User: What is the target, and where does the binder sit?

Expert: It is a TIGR01244 family phosphatase from Alphaproteobacteria. The site spans a strand around Lys60 to Tyr63 and helices on either side.

User: Here is the target sequence: MKIETVSHKYAVSGQIVPEDVRVIAQAGYKTIVCMRPDGEAADQPRFDDIARAASGFEVKAAYVPVSGSATRSQLMQFRDVCEHLPKPVLGYCNSGARATSIYRASR

And the starting nanobody: QVQLQESGGGLVQAGGSLRLSCAASGYTPFINRMGWYRQAPGKEREFVAAINFDGSTSYADSVKGRFTISRDNAKNTVYLQMNSLKPEDTAVYYCAARTIVYNHGDYWGQGTQVTVSS

A model of the two together, with the target as the first chain:
């Protein structure tokens, strides 16, 4: 797992596994946002499994699945996450590219 | 935490109409789907209608063409317009909400009784 900082309040990574959540919490992240739709790959962890692990460390988890470019509705949901949930936020998808793009589009 | 309050239930004659309302409060910016389920005595709770944050809707086959779900974004409220009601629509109607923030299941209201008499 590799975390890439985008701003003081937001970082991105590629796909994570439930076991990564301990390290993410220890690094000080308070919210995880999944931008990868469940079912993109056969070996992909489900969002619910990541979210359940996050709840064990009092880390919030939100699901904003994006295929390709984010829609207006998805941008609004992402902005609401960044505005109302605890910071800093870790966004993830398959590679981190969607997580980076939605953040930059939401500013 | 999302709280849901249903209203608009009651007794109506077959062929009549009712409009149910479900007002959401609390953590409402994260709601991505709201909908209605119903449960008649001795039966399992069944899906009736839902509306997503993007405005798309879905309906159970048994209510298509008779029921319409709609949303008032300013009031965080969804409505179920029920026309051409039949005795078999008699049930407790429950509002449900799903959020983008993980919560071990959907949020549910307490239910409102709809009774359709012949």
């Amino acid at each position: 797992m590799k975390i890439e900082t985008v701003s003081h309040k937001y970082a991105v990574s590629g796909q994570i596994v439930p076991e990564d959540v301990r390290v993410i919490a220890q690094a000080g992240y308070k919210t995880i946002v999944c931008m990868r739709p469940d079912g993109e790959a056969a070996d992909q962890p489900r969002f619910d499994d990541i979210a359940r692990a996050a709840s064990g460390f009092e880390v919030k988890a939100a699901y904003v699945p994006v295929s390709g470019s984010a829609t207006r509705s998805q941008l609004m949901q992402f902005r609401d996450v960044c505005e109302h949930l605890p910071k800093p936020v870790l966004g993830y998808c398959n590679s981190g590219a969607r997580a980076t793009s939605i953040y930059r589009a939401s500013r | 935490q999302v709280q849901l309050q249903e209203s608009g239930g009651g007794l109506v004659q077959a062929g009549g109409s009712l409009r149910l309302s479900c007002a959401a409060s609390g953590y409402t910016p994260f709601i991505n789907r709201m909908g209605w389920y119903r449960q008649a005595p001795g039966k399992e709770r069944e899906f009736v209608a839902a509306i997503n944050f993007d405005g798309s809707t879905s309906y159970a086959d048994s209510v298509k063409g008779r029921f319409t779900i709609s949303r008032d974004n300013a009031k965080n409220t969804v409505y179920l317009q029920m026309n051409s009601l039949k005795p078999e629509d008699t049930a407790v109607y429950y509002c449900a909400a799903r959020t983008i923030v993980y919560n071990h299941g959907d949020y549910w209201g307490q239910g409102t009784q709809v009774t359709v008499s012949s």

How should I read the results?

Expert: All structures and binding outcomes here are in silico predictions, with no measurement behind them. Each round edits the nanobody's parent sequence, the best so far. Numbering runs sequentially along each chain, without an antibody scheme.

User: What does Y27H+Y102Q do?

Expert: Tyr27 in CDR1 grazes target His84 and Leu85. Tyr102 in CDR3 rests against target Phe47, Ala51, Arg52 and Ala61, pairing backbones with Ala61. Predicted affinity is far lower, with no reliable pose. Lost ring packing may contribute.

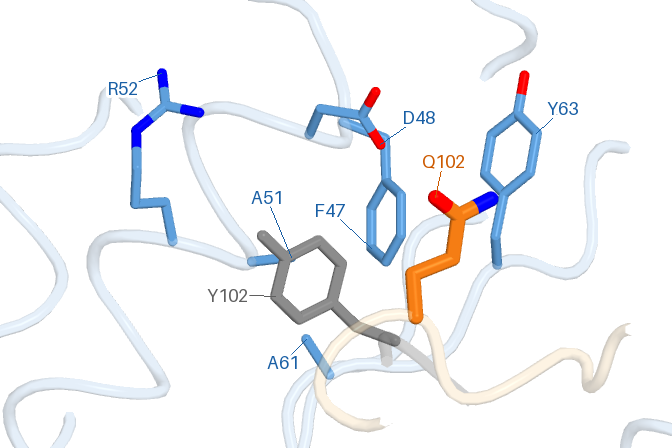
Y102Q near target Phe47, Arg52 and Ala61, with the old side chain gray, the new orange and target residues blue. These views use one predicted model apiece and draw its polar contacts as dashes; a bond that most other predictions lack is treated as absent in the text.

User: And F30G+F53Y+D54E+Y102F?

Expert: Phe30 in CDR1 covers target Asp80, Val81, His84 and Leu85. In CDR2, Phe53 meets target Ser73 and Gln77, while Asp54 brushes Ser73. The variant is predicted to bind far worse. Glycine at 30 plausibly leaves a greasy patch uncovered.

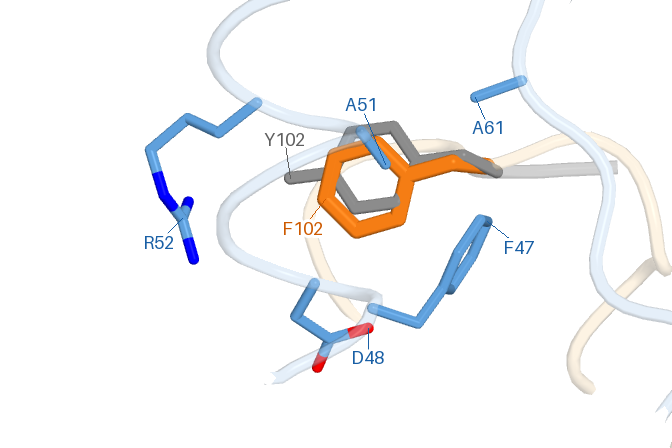
Y102F near target Phe47, Ala51 and Arg52.

User: What about Y27I+P29F+Y102D+H104W?

Expert: Besides the tyrosines, this changes Pro29 and His104, which lightly touch target Asp80 and Ser55, respectively. It is predicted to be strongly deleterious. Without a dependable pose, no single edit can be blamed.

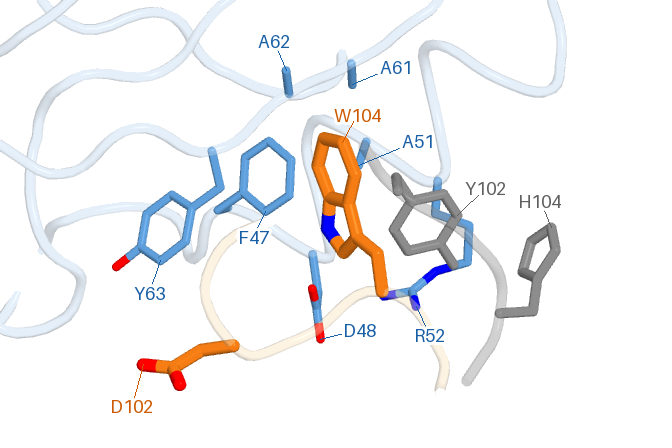
Y102D+H104W near target Phe47, Asp48 and Tyr63.

User: V101L+Y102F?

Expert: Val101, next to Tyr102, leans on target Leu85. Predicted affinity drops sharply. Both swaps are conservative, and the contacts don't explain the loss.

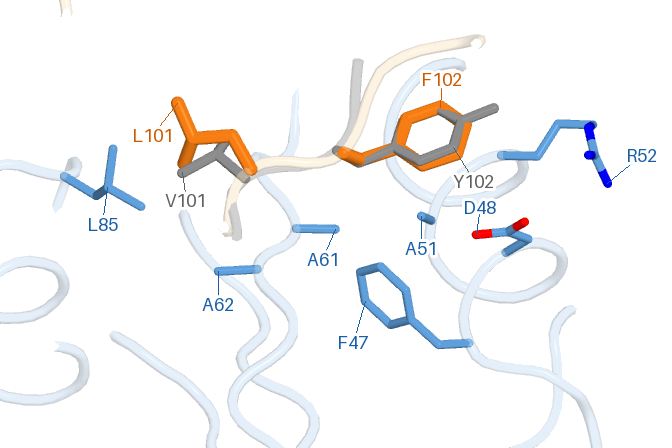
V101L+Y102F near target Ala61, Ala62 and Leu85.

User: How does Y27W+F53Y+V101T+Y102R fare?

Expert: These positions reach target His84, Gln77, Leu85 and Ala51, among others. The design is predicted to bind much worse. Threonine and arginine may bring unwelcome polarity to nonpolar contacts.

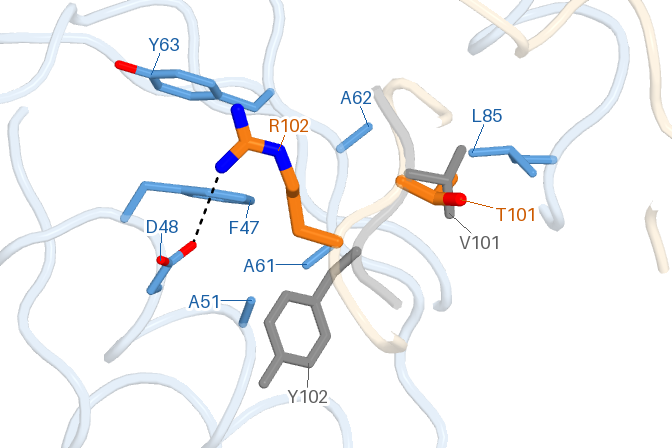
V101T+Y102R near target Phe47, Ala61 and Leu85.

User: And I100V+Y102F?

Expert: Ile100 in CDR3 pairs its backbone with target Tyr63 and lays its side chain against Gln77. Predicted affinity is far lower. Valine may reach Gln77 less well, though Y102F, shared with earlier losses, is also suspect.

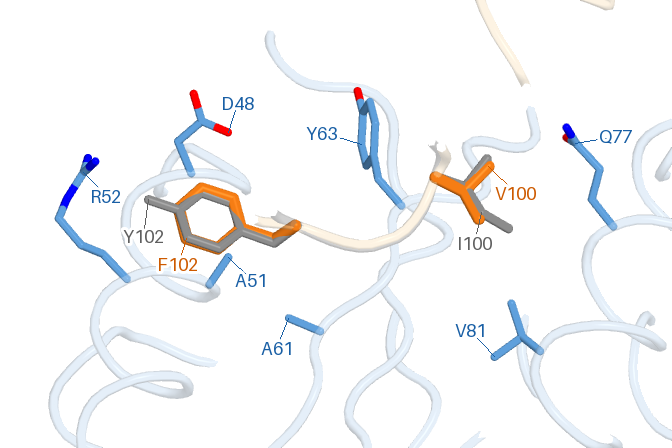
I100V+Y102F near target Ala61, Tyr63 and Gln77.

User: What happens with F30M+F53G+I100V+Y102S?

Expert: The old residues span the site, from target Phe47 to Gln77 and Leu85. The set is predicted to be heavily deleterious, probably because it strips so much packing surface at once.

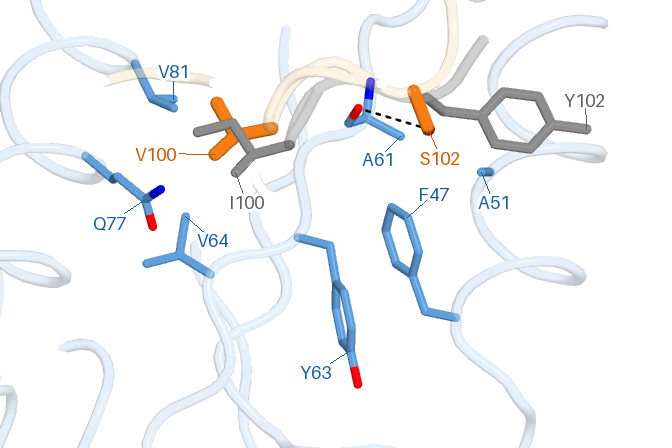
I100V+Y102S near target Ala61, Tyr63 and Gln77.

User: F53T+H104R?

Expert: Phe53 lies on target Ser73 and Gln77, and His104 skims Ser55. The pair is predicted to bind worse, and no clear pose emerges. Threonine probably covers less of the helix than the ring does.

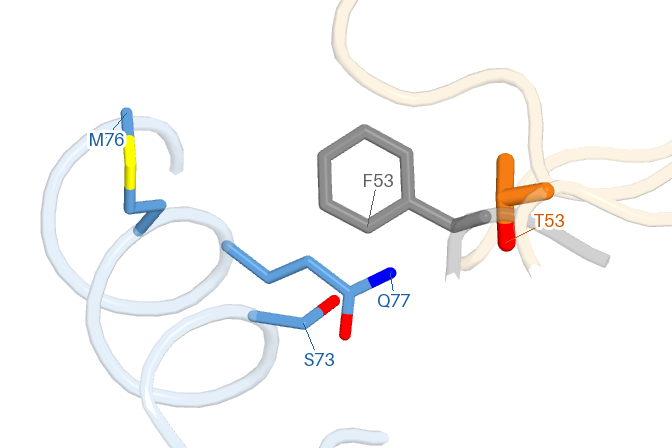
F53T near target Ser73, Met76 and Gln77.

User: What about D54L+H104F?

Expert: Asp54 and His104 have only glancing contacts, with target Ser73 and Ser55. Predicted affinity is much lower, which such light contacts don't explain.

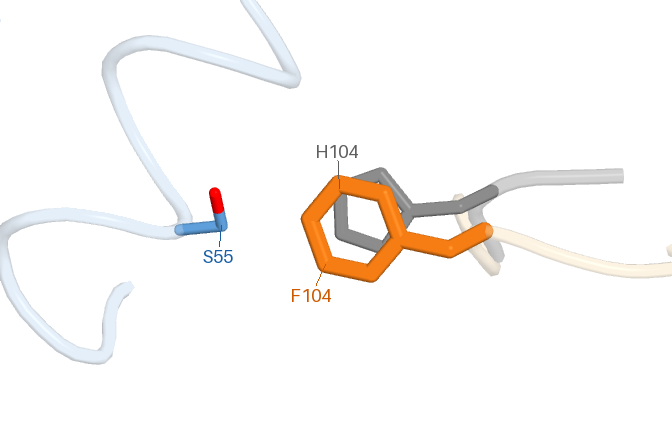
H104F near target Ser55.

User: And M34S+F53Y+Y102D+N103F?

Expert: Met34 and Asn103 have no lasting target contact, whereas Phe53 and Tyr102 sit against opposite helices. This is predicted to bind far worse. Aspartate may suit the nonpolar surface around target Ala51 poorly, but the edits can't be separated.

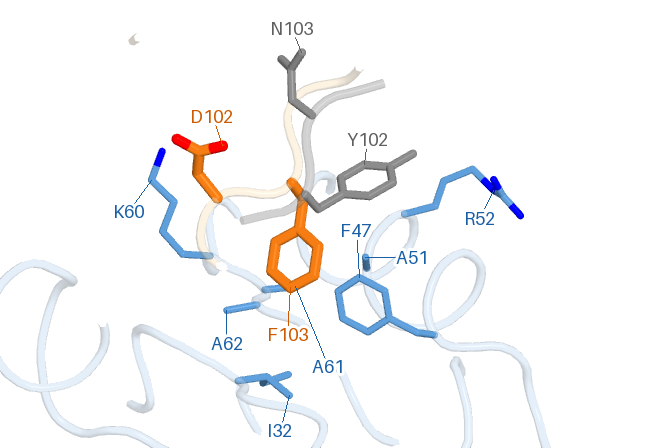
Y102D+N103F near target Phe47, Arg52 and Lys60.

User: What does N103P+H104F do?

Expert: Asn103 makes no stable contact, and His104 just reaches target Ser55. Predicted affinity is higher, so this becomes the parent sequence. Phe104 now packs against target Phe47. Tyr102's packing shifts from Phe47 and Ala61 to Ser55, and Pro29 gains target His84.

Pro103 has no steady contact but may stiffen the loop to present the new ring. Since H104F also appears in a losing pair, either proline helps it or D54L is harmful.

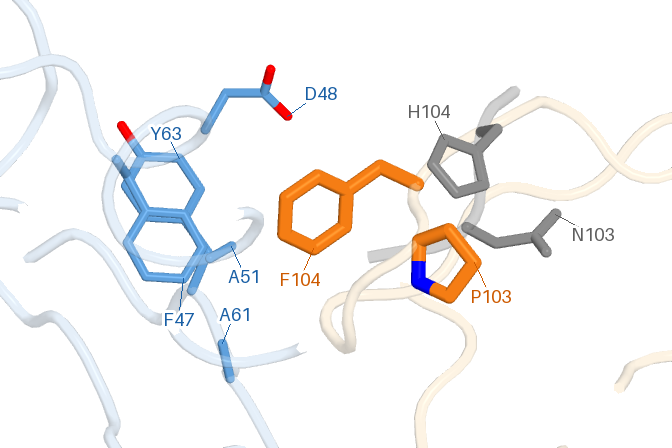
N103P+H104F near target Phe47, Asp48 and Tyr63.

User: How about Y27W+P29H+V101L+Y102G?

Expert: In this parent sequence, Tyr27 hydrogen-bonds to target Lys60, Pro29 contacts Asp80 and His84, and Val101 meets Leu85. Tyr102 lies along target Ala51, Arg52 and Ser55, keeping its backbone bond to Ala61.

The variant is predicted to bind far better, and all four edits carry forward. Trp27 only grazes Lys60, His29 rests on His84, and Leu101 packs against target Ala62. Gly102 retains the Ala61 bond, Pro103 settles on Ala51 and Arg52, and Phe104 gains a backbone hydrogen bond to target Asp48. Removing the tyrosine side chain may let this proline-bearing loop lie closer, though no edit is isolated.

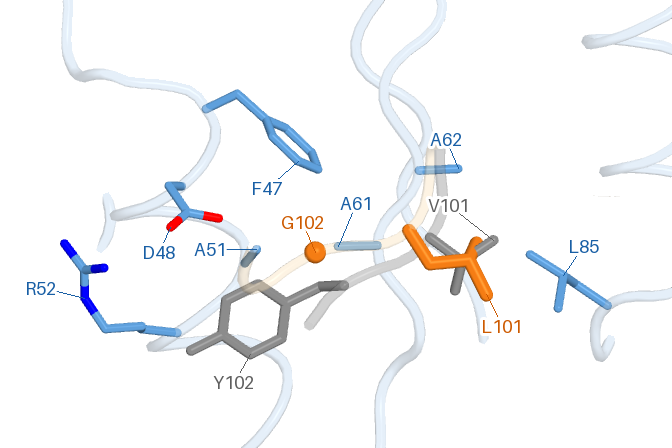
V101L+Y102G near target Ala51, Ala61 and Ala62.

User: And W27Y+F53N+I100Y+F104R?

Expert: Trp27 brushes target Lys60, Phe53 covers Ser73, Met76 and Gln77, and Ile100 holds Tyr63 and Gln77. Phe104 nestles among target Phe47, Asp48 and Tyr63. Predicted affinity falls steeply. Trading both phenylalanines for polar residues likely costs packing.

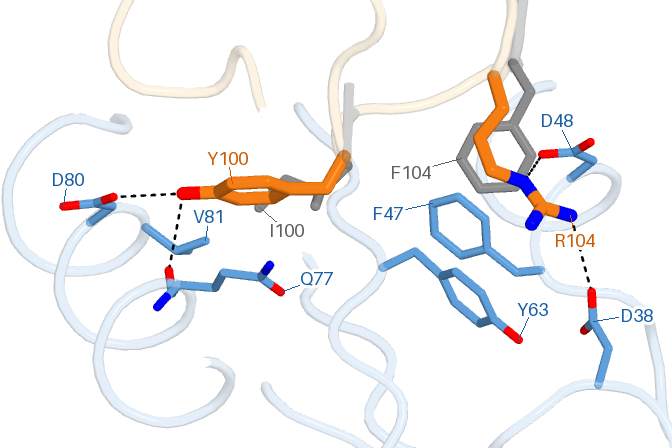
I100Y+F104R near target Phe47, Tyr63 and Gln77.

User: F53D+G102F?

Expert: Phe53 sits by target Met76, and Gly102 bonds to Ala61 through its backbone. The pair is predicted to be strongly deleterious. Aspartate is a poor partner for methionine, and a ring at 102 may compete for the surface Pro103 now uses.

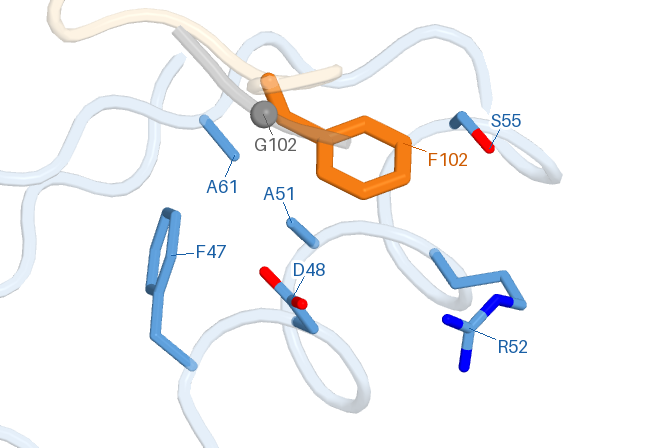
G102F near target Ala51, Arg52 and Ala61.

User: What about H29T+F53W?

Expert: His29 leans on target His84, and Phe53 on Ser73, Met76 and Gln77. This is predicted to bind much worse. Tryptophan may be too bulky, or threonine may cover His84 poorly.

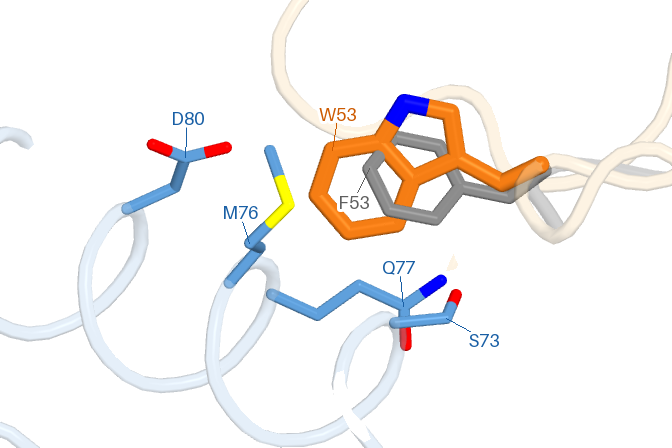
F53W near target Ser73, Met76 and Gln77.

User: And N52E+G105K?

Expert: Neither the binder's Asn52 in CDR2 nor its Gly105 in CDR3 holds a steady target contact. The pair is predicted to be beneficial and joins the parent sequence. The new side chains lack steady contacts too. Elsewhere, binder Asn32 gains a hydrogen bond to target Gln77, while Phe30 loses target Val81. The effect may be indirect, through loop positioning.

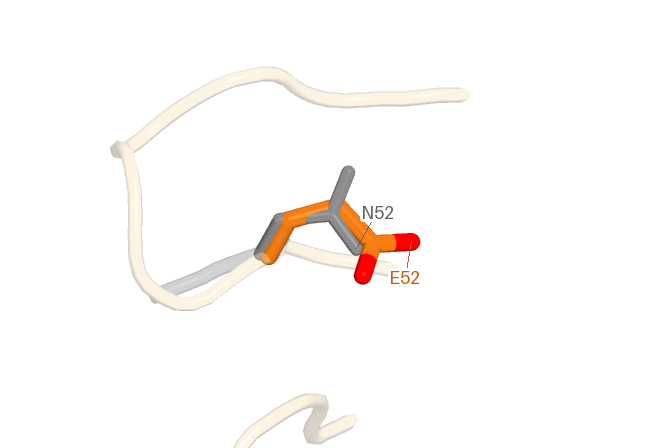
N52E, with no target residue close enough to be drawn.

User: What does F30W+P103E do?

Expert: Phe30 lies over target Asp80, His84 and Leu85, and Pro103 over Ala51 and Arg52. Predicted affinity is far lower, with no settled pose. Tryptophan may crowd its patch, and glutamate gives up proline's rigidity, even though it could in principle pair with Arg52.

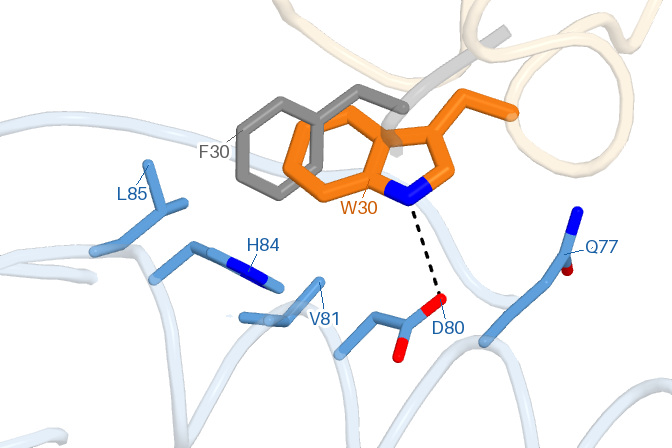
F30W near target Asp80, His84 and Leu85.

User: And H29N+I100L+G102D+F104V?

Expert: His29 meets target His84, Ile100 and Gly102 pair with the strand at Tyr63 and Ala61, and Phe104 sits among Phe47, Asp48 and Tyr63. The variant is predicted to bind far worse. It may both disturb the strand pairing and lose aromatic packing.

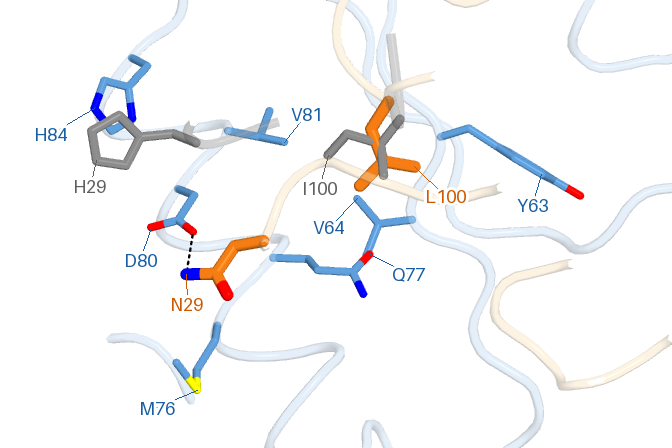
H29N+I100L near target Tyr63, Gln77 and His84.

User: Which design comes out best, and what does this target want?

Expert: The best carries Y27W+P29H+N52E+V101L+Y102G+N103P+H104F+G105K and is predicted to bind far better than the start, with a confidently modelled interface.

Its sequence is: QVQLQESGGGLVQAGGSLRLSCAASGWTHFINRMGWYRQAPGKEREFVAAIEFDGSTSYADSVKGRFTISRDNAKNTVYLQMNSLKPEDTAVYYCAARTILGPFKDYWGQGTQVTVSS

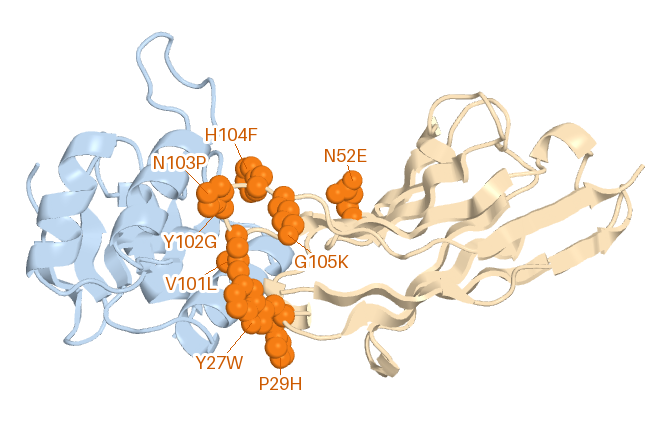
The final complex, with the target pale blue, the binder pale orange and side chains that differ from the start as orange spheres.

The predictions favor a CDR3 that runs along the target's strand, with backbone bonds from Ile100 to Tyr63 and from Gly102 to Ala61, and an aliphatic Leu101 against Ala62. Glycine at 102 goes with a compact Pro103 on target Ala51 and Arg52, and an aromatic Phe104 beside target Phe47 and Tyr63.

On the other helix, they favor Phe30 over target Asp80, His84 and Leu85, with His29 alongside, Phe53 over Ser73, Met76 and Gln77, and polar Asn32 bonding to Gln77.

They disfavor replacing Phe30, Phe53 or Ile100, even with similar residues, restoring bulk at 102, and putting charge at 102 to 104. Every round changes several residues, so these preferences are inferred from combinations.